Biochemist: The target is GTP cyclohydrolase III from Sulfurisphaera tokodaii.

Target sequence: MKIMQINLVDYKEWTESLGYDREWKIQNFQHGFLSRLNEIAAEINSFIITYRYDSYIMLLDGVLIGKNDYILTKIKELSPVPIDICFGYGKTLLDAERNCSINMDNILLAKDEKVLVAHFDLDGFSRKRFLFDAYLEVYKIYNKLFNYAMELGGLAYYFGGDNIGIFLGVDNINKVIELANSFPNMKVGIGIGNNPREALKNAAEALHIIRIYRDRKIEIVDSKN

Starting minibinder: MSPGERERRRRRRIRRLIRLLQMSPERMQEVREEKEASRGDGGMYQYKADRLEELKDLHVDLQARLQEALNQ

This is the structural model for those sequences.
């Protein structure tokens, strides 16, 4: 598994420099910056993940990054503060984080792995009359999925609405199926792709199949090769 | 930094570059084979072609960095 980490240097100091009327400015920056990073990631068939908005992960399996100073230059131009970029390679996404280095030689030489995305559709669990009740239910499930993903060295990510994804290597597919079956009537579209964007697309196709045929709660869509 | 520390760092860098230069031809050959195997899939074929060019450029860069370290 391969990653790039993007860290905003001195972000806390920058946010404090905005004065006390800063929360709306911080929110505006964080969502604008994430939006721009998401465009850059999509251009190279990657996907961007953040939990803290001062640190971002871009998935690199099946992604061409090595020669393209354009991508790194675009990322640096978006930031109001200096950024640190490092590249990680490991057996899991968690191992890749732990092995992050400024030097990309090993990332470029390492074989790409297929990416697994398990897209959990919480529609049957989060349909509530009131928004706060729906919000609470989503975060209860997200906490469980996040802990399970971490045990496998992967990442859970909340896409918004009723949608949570888990990013893993393909060798964990049986454990993902087991997790899905631990929830009553959980719909899970499993996408396997040659890059993160393709895996996400295949997961969406898998969920579409579940919704059409209504005879299954788990479906797998894999890219041939 | 002491002269001894500088020489130890230089030697570690040279050993690392030699190991990478041994790996690079094998990886390029693997990607060439994968590219040919994907000839019926235009998107994958082009991806493998682009990956191979990336690896060729890395190999030239590694050679230049090794020569630089040897000349110090």

Every structure and binding outcome here comes from prediction rather than measurement.

The first design makes the binder edits D41N, M44Q and Y47M. What happens?

Structural biologist: Loop residue Asp41 grazes target Lys224. On helix 2, Met44 rests on target Asn194, while Tyr47 lies against target Gly62 and Leu64 and hydrogen-bonds to Asp112. Computed binding holds about level, so the start remains the incumbent, our best so far. The new pose is too uncertain to interpret.

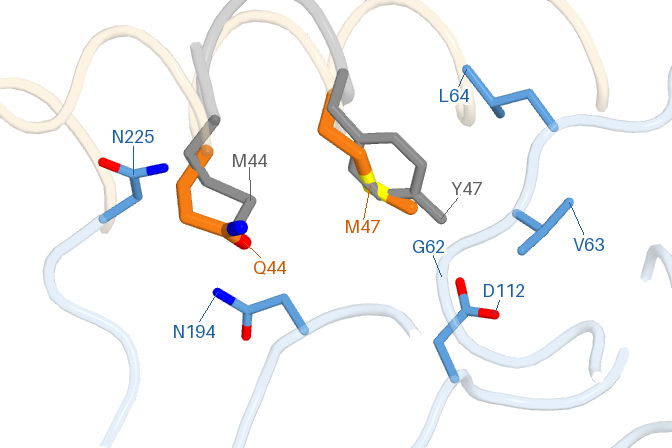
Y47M and M44Q, old side chains gray and new ones orange, with target Leu64, Asp112 and Asn194 in blue. Only one of the repeated predictions is pictured each time, with dashes for its possible hydrogen bonds; the text counts only contacts that most of the models share.

Biochemist: And M44Q and Y47M alone?

Structural biologist: The same helix 2 side chains are replaced, and computed binding goes down. The comparison hints that Asn41 offsets their loss, but there is no reliable pose to show how.

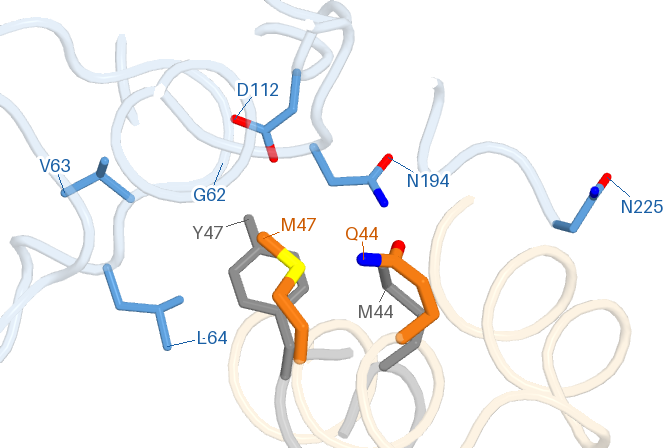
Y47M and M44Q beside target Gly62, Leu64, Asp112 and Asn194.

Biochemist: What about I18R, M23E and S24L on helix 1?

Structural biologist: Ile18 and Met23 have no lasting target contact, and Ser24 only brushes target Leu109. Computed binding goes up sharply, making this the incumbent. Glu23 and Leu24 both settle against Leu109, while Arg18 finds no partner. Binder Leu55 and Leu58 leave Leu109, and Glu54 gains a hydrogen bond to the backbone of target Lys67. Better coverage of the hydrophobic Leu109 by helix 1 may help, though no single edit can be credited.

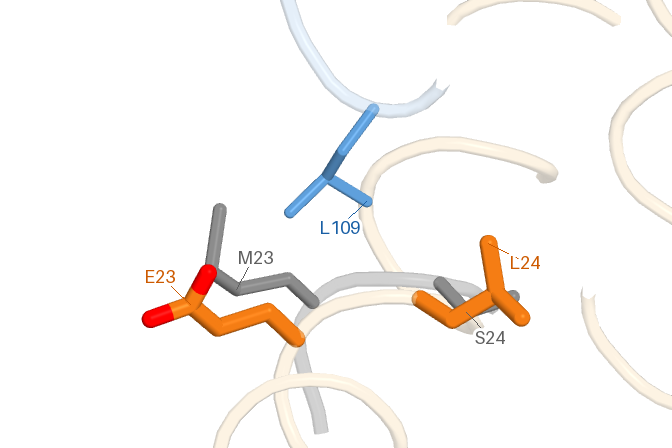
S24L and M23E beside target Leu109.

Biochemist: How do Y47F, D57Q and L62Y fare on that background?

Structural biologist: Tyr47 still bonds to target Asp112, while Asp57 and Leu62 skim target Lys67 and Asp105, respectively. Computed binding goes down, and the edits are dropped. Phe47 keeps the ring's packing but lacks the hydroxyl for Asp112. Gln57 has no steady partner, Tyr62 meets target Leu108, and binder Arg27 loses its bond to the backbone of target Leu109. The lost hydrogen bonds may outweigh the new contacts.

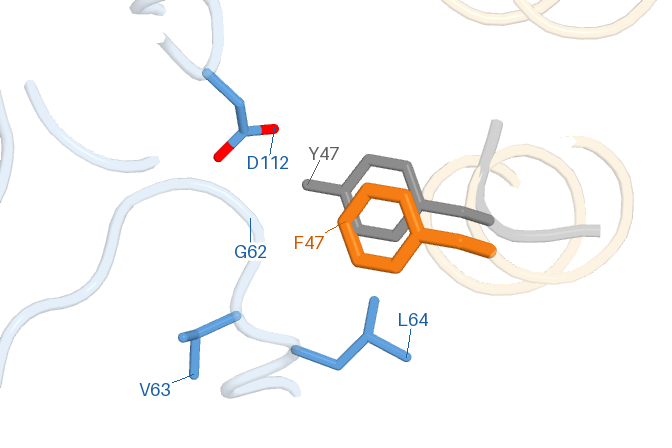
Y47F with target Gly62, Leu64 and Asp112.

Biochemist: What comes of E23M with D41N?

Structural biologist: Glu23 sits on target Leu109, and Asp41 hardly reaches target Asn225. There is little change in computed binding, so the incumbent stays. Met23 also covers Leu109, suggesting that this contact needs no charge. Asn41 hydrogen-bonds to the Asn225 backbone, but binder Met44 loses its own contact there, perhaps an even trade.

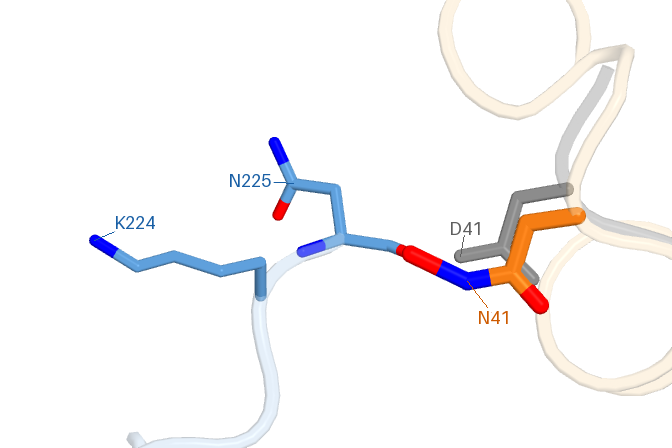
D41N near target Lys224 and Asn225.

Biochemist: Suppose D41N comes with M44E and R51K?

Structural biologist: Asp41 grazes target Asn225, and Met44 touches both it and Asn194. Arg51 lies on target Leu64, bonds to the Leu108 and Ala110 backbones, and forms a salt bridge with Asp112, close to the positive Lys2. Computed binding goes up slightly, and all three edits carry forward. Lys51 keeps the Leu64 packing and Leu108 bond, still near Lys2, while Asn41 and Glu44 have no stable partners. These contacts don't explain the gain.

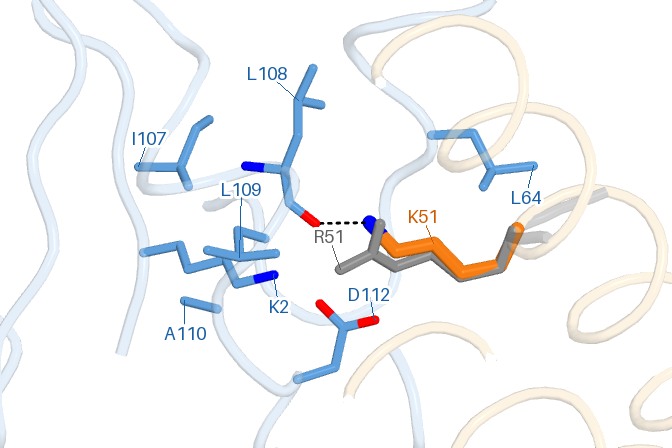
R51K among target Lys2, Leu64, Leu108, Ala110 and Asp112.

Biochemist: What do R19Q, R27V and E54L do?

Structural biologist: Arg19 brushes target Asn106. Arg27 lies along target Leu109 and Lys111, bonding to the Leu109 backbone. Glu54 nestles against target Leu64 and Leu108 and bonds to the Gly66 and Lys67 backbones. Computed binding goes down, leaving the incumbent in place. Gln19 makes no regular contact. Val27 and Leu54 retain some packing, but their side chains cannot hydrogen-bond, a likely cost.

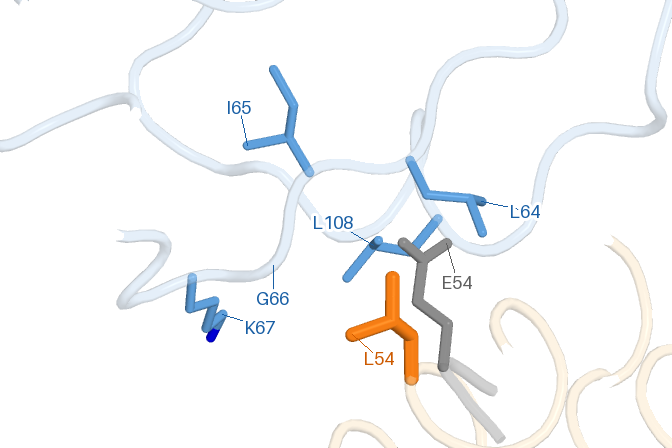
E54L with target Leu64, Gly66, Lys67 and Leu108.

Biochemist: And L20N with K51Y?

Structural biologist: Leu20 leans on target Asp105, and Lys51 spans target Leu64 and the Leu108 backbone. Computed binding is essentially unchanged, and neither edit is kept. Asn20 shifts to target Leu109. Tyr51 preserves the lysine's packing and backbone bond, adding hydrogen bonds to target Lys2 and the Ile107 and Ala110 backbones. Losses elsewhere, including binder Arg16's salt bridge to target Asp105, may cancel those gains.

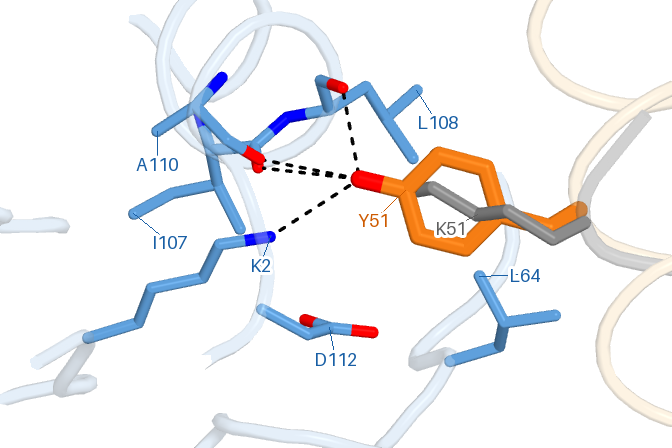
K51Y among target Lys2, Leu64, Ile107, Leu108 and Ala110.

Biochemist: How about E23M, K48Y and D50A?

Structural biologist: Glu23 touches target Leu109, Lys48 has no consistent partner, and Asp50 rests against target Leu64. This time computed binding goes down, so the design is set aside. Met23 keeps its contact and Tyr48 gains none, but the short Ala50 scarcely reaches Leu64. Binder Glu54 also lets go of target Lys67. Since E23M is tolerated in an earlier design, a looser fit along this target stretch seems the likelier cause.

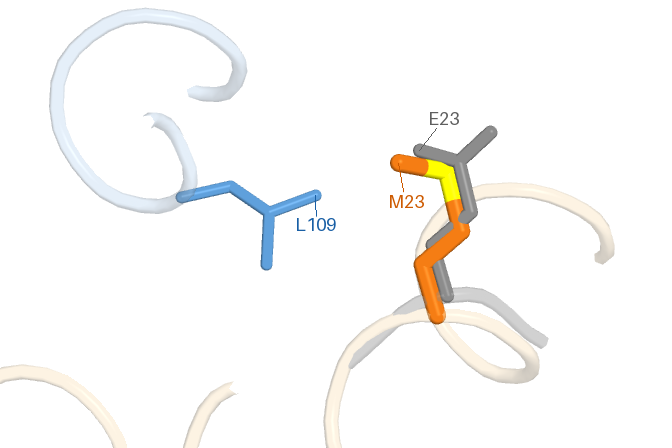
E23M beside target Leu109.

Biochemist: What follows from E23L, L24I and E54N?

Structural biologist: Glu23 and Leu24 cover target Leu109, while Glu54 bonds to the backbone at target Gly66 and Lys67. Computed binding goes down steeply, and the incumbent stands. Ile24 stays on Leu109, Leu23 disengages, and Asn54 only skims the target. Binder Lys51 also loses target Leu64 and Leu108. Gly66 and Lys67 lie near a helix start, where exposed backbone NH groups typically welcome a carboxylate, so the shorter, neutral asparagine is probably a poor substitute.

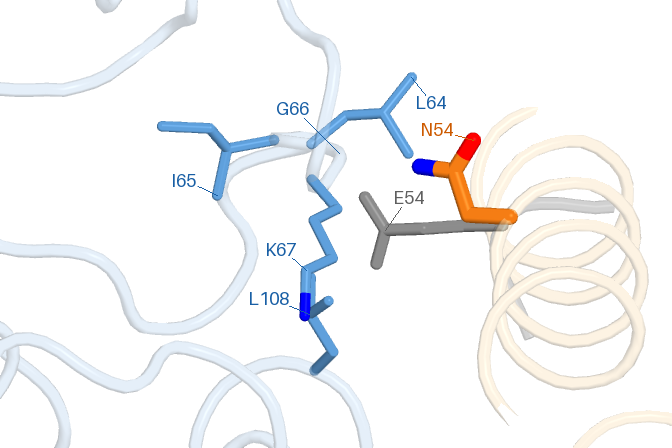
E54N with target Leu64, Ile65, Gly66 and Lys67.

Biochemist: Where do L20F and K51Q lead?

Structural biologist: Leu20 contacts target Asp105, and Lys51 contacts target Leu64 and the Leu108 backbone. Computed binding goes down by a large margin, so both edits are discarded. Phe20 touches target Asp105 and Leu109. Gln51 stays on Leu64 but bonds to target Asp112 instead of Leu108, whose backbone arginine, lysine and tyrosine can all reach. Binder Arg16's salt bridge and Glu54's bond to target Lys67 also vanish. Either the missing backbone bonds or phenylalanine's bulk could be responsible.

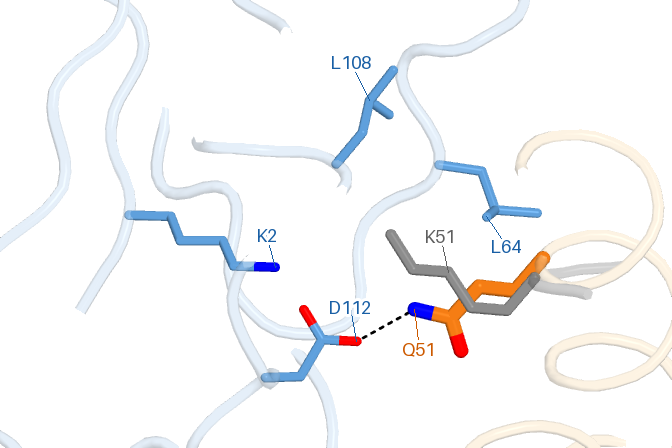
K51Q with target Lys2, Leu64, Leu108 and Asp112.

Biochemist: What about R27N, Y47T and R65H?

Structural biologist: Arg27 bonds to the backbone of target Leu109, Tyr47 bonds to target Asp112, and Arg65 forms a salt bridge with target Asp105. With all three shortened, computed binding goes down heavily, and the incumbent remains. Lost reach is a plausible reason, but no dependable pose confirms it.

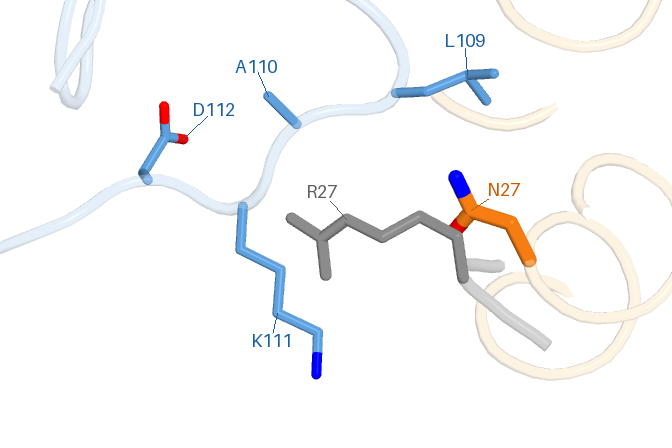
R27N near target Leu109, Ala110, Lys111 and Asp112.

Biochemist: And L24S, S38A and K56R?

Structural biologist: Leu24 sits on target Leu109, while Ser38 and Lys56 lack steady contacts. Computed binding stays about the same, so nothing carries forward. Ala38 and Arg56 remain unengaged, and Ser24 just brushes Leu109. Binder Leu20 now covers that leucine, possibly compensating. Leu24 therefore looks dispensable here, despite belonging to the earlier large gain.

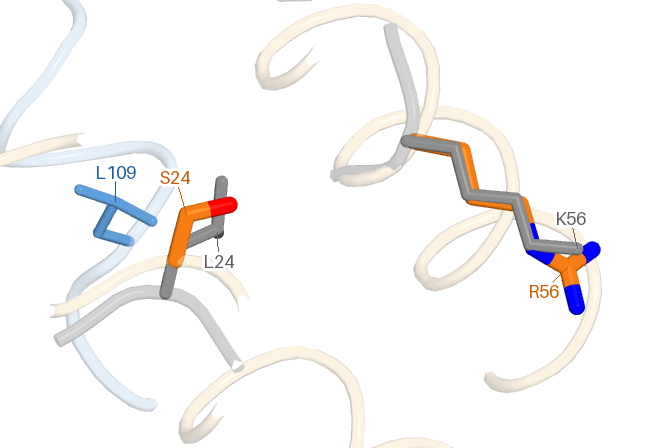
L24S and K56R, shown with target Leu109.

Biochemist: What happens with V60I and D61S?

Structural biologist: On helix 2, Val60 has no persistent contact, and Asp61 sits near the similarly negative target Asp105. Computed binding goes up slightly, giving a new incumbent. Neither new side chain steadily engages the target, but binder Leu58 now rests on Asp105. Relief of charge repulsion may contribute, though the edits are not separated, and that pairing also disappears in some designs that fail to improve.

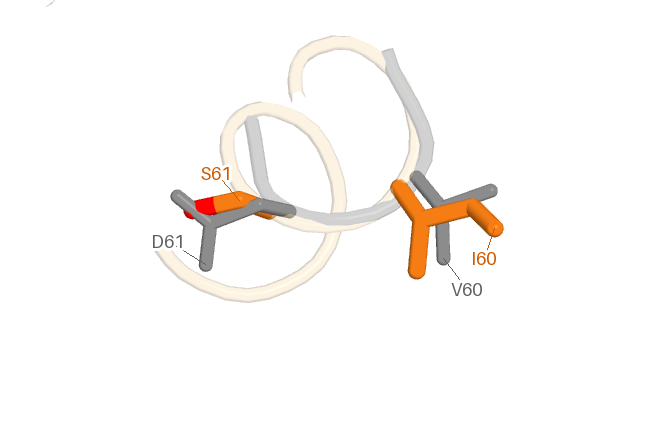
D61S and V60I, with no target residue close enough to draw.

Biochemist: Which design is best overall?

Structural biologist: This incumbent, carrying I18R, M23E, S24L, D41N, M44E, R51K, V60I and D61S. Its computed binding is far above the start's, with moderate confidence in the predicted interface.

Final sequence: MSPGERERRRRRRIRRLRRLLQELPERMQEVREEKEASRGNGGEYQYKADKLEELKDLHISLQARLQEALNQ

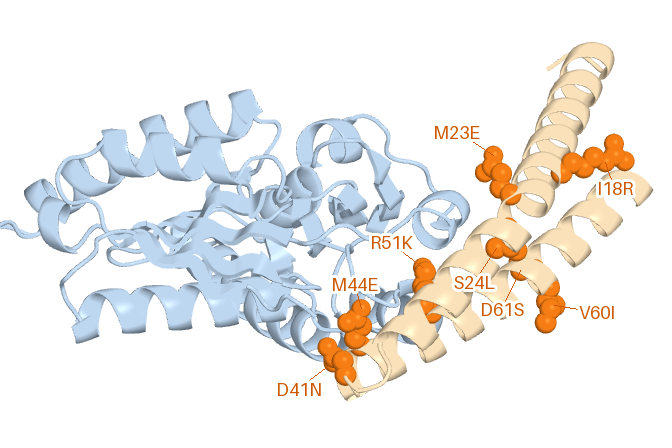
The final complex, target pale blue and binder pale orange, with side chains that differ from the start as orange spheres.

Biochemist: So what does this target want from a binder?

Structural biologist: The predictions favor packing around target Leu64, Leu108 and Leu109, secured by hydrogen bonds, although grouped edits make individual roles tentative. On binder helix 2, that means Glu54 for the backbone of target Gly66 and Lys67, Tyr47 for target Asp112, and more than alanine at position 50. Position 51 suits a long donor that reaches the backbone of target Leu108, such as lysine, arginine or tyrosine.

On helix 1, they favor Arg27 bonding to the backbone of target Leu109, with positions 20, 23 and 24 sharing coverage of its side chain. Near target Asp105, they lean toward positive Arg16 and Arg65 and a neutral residue at 61. Avoid shortening binder residues 27, 47 and 54 or removing their polar groups, since computed binding usually goes down in those designs, even when some packing survives.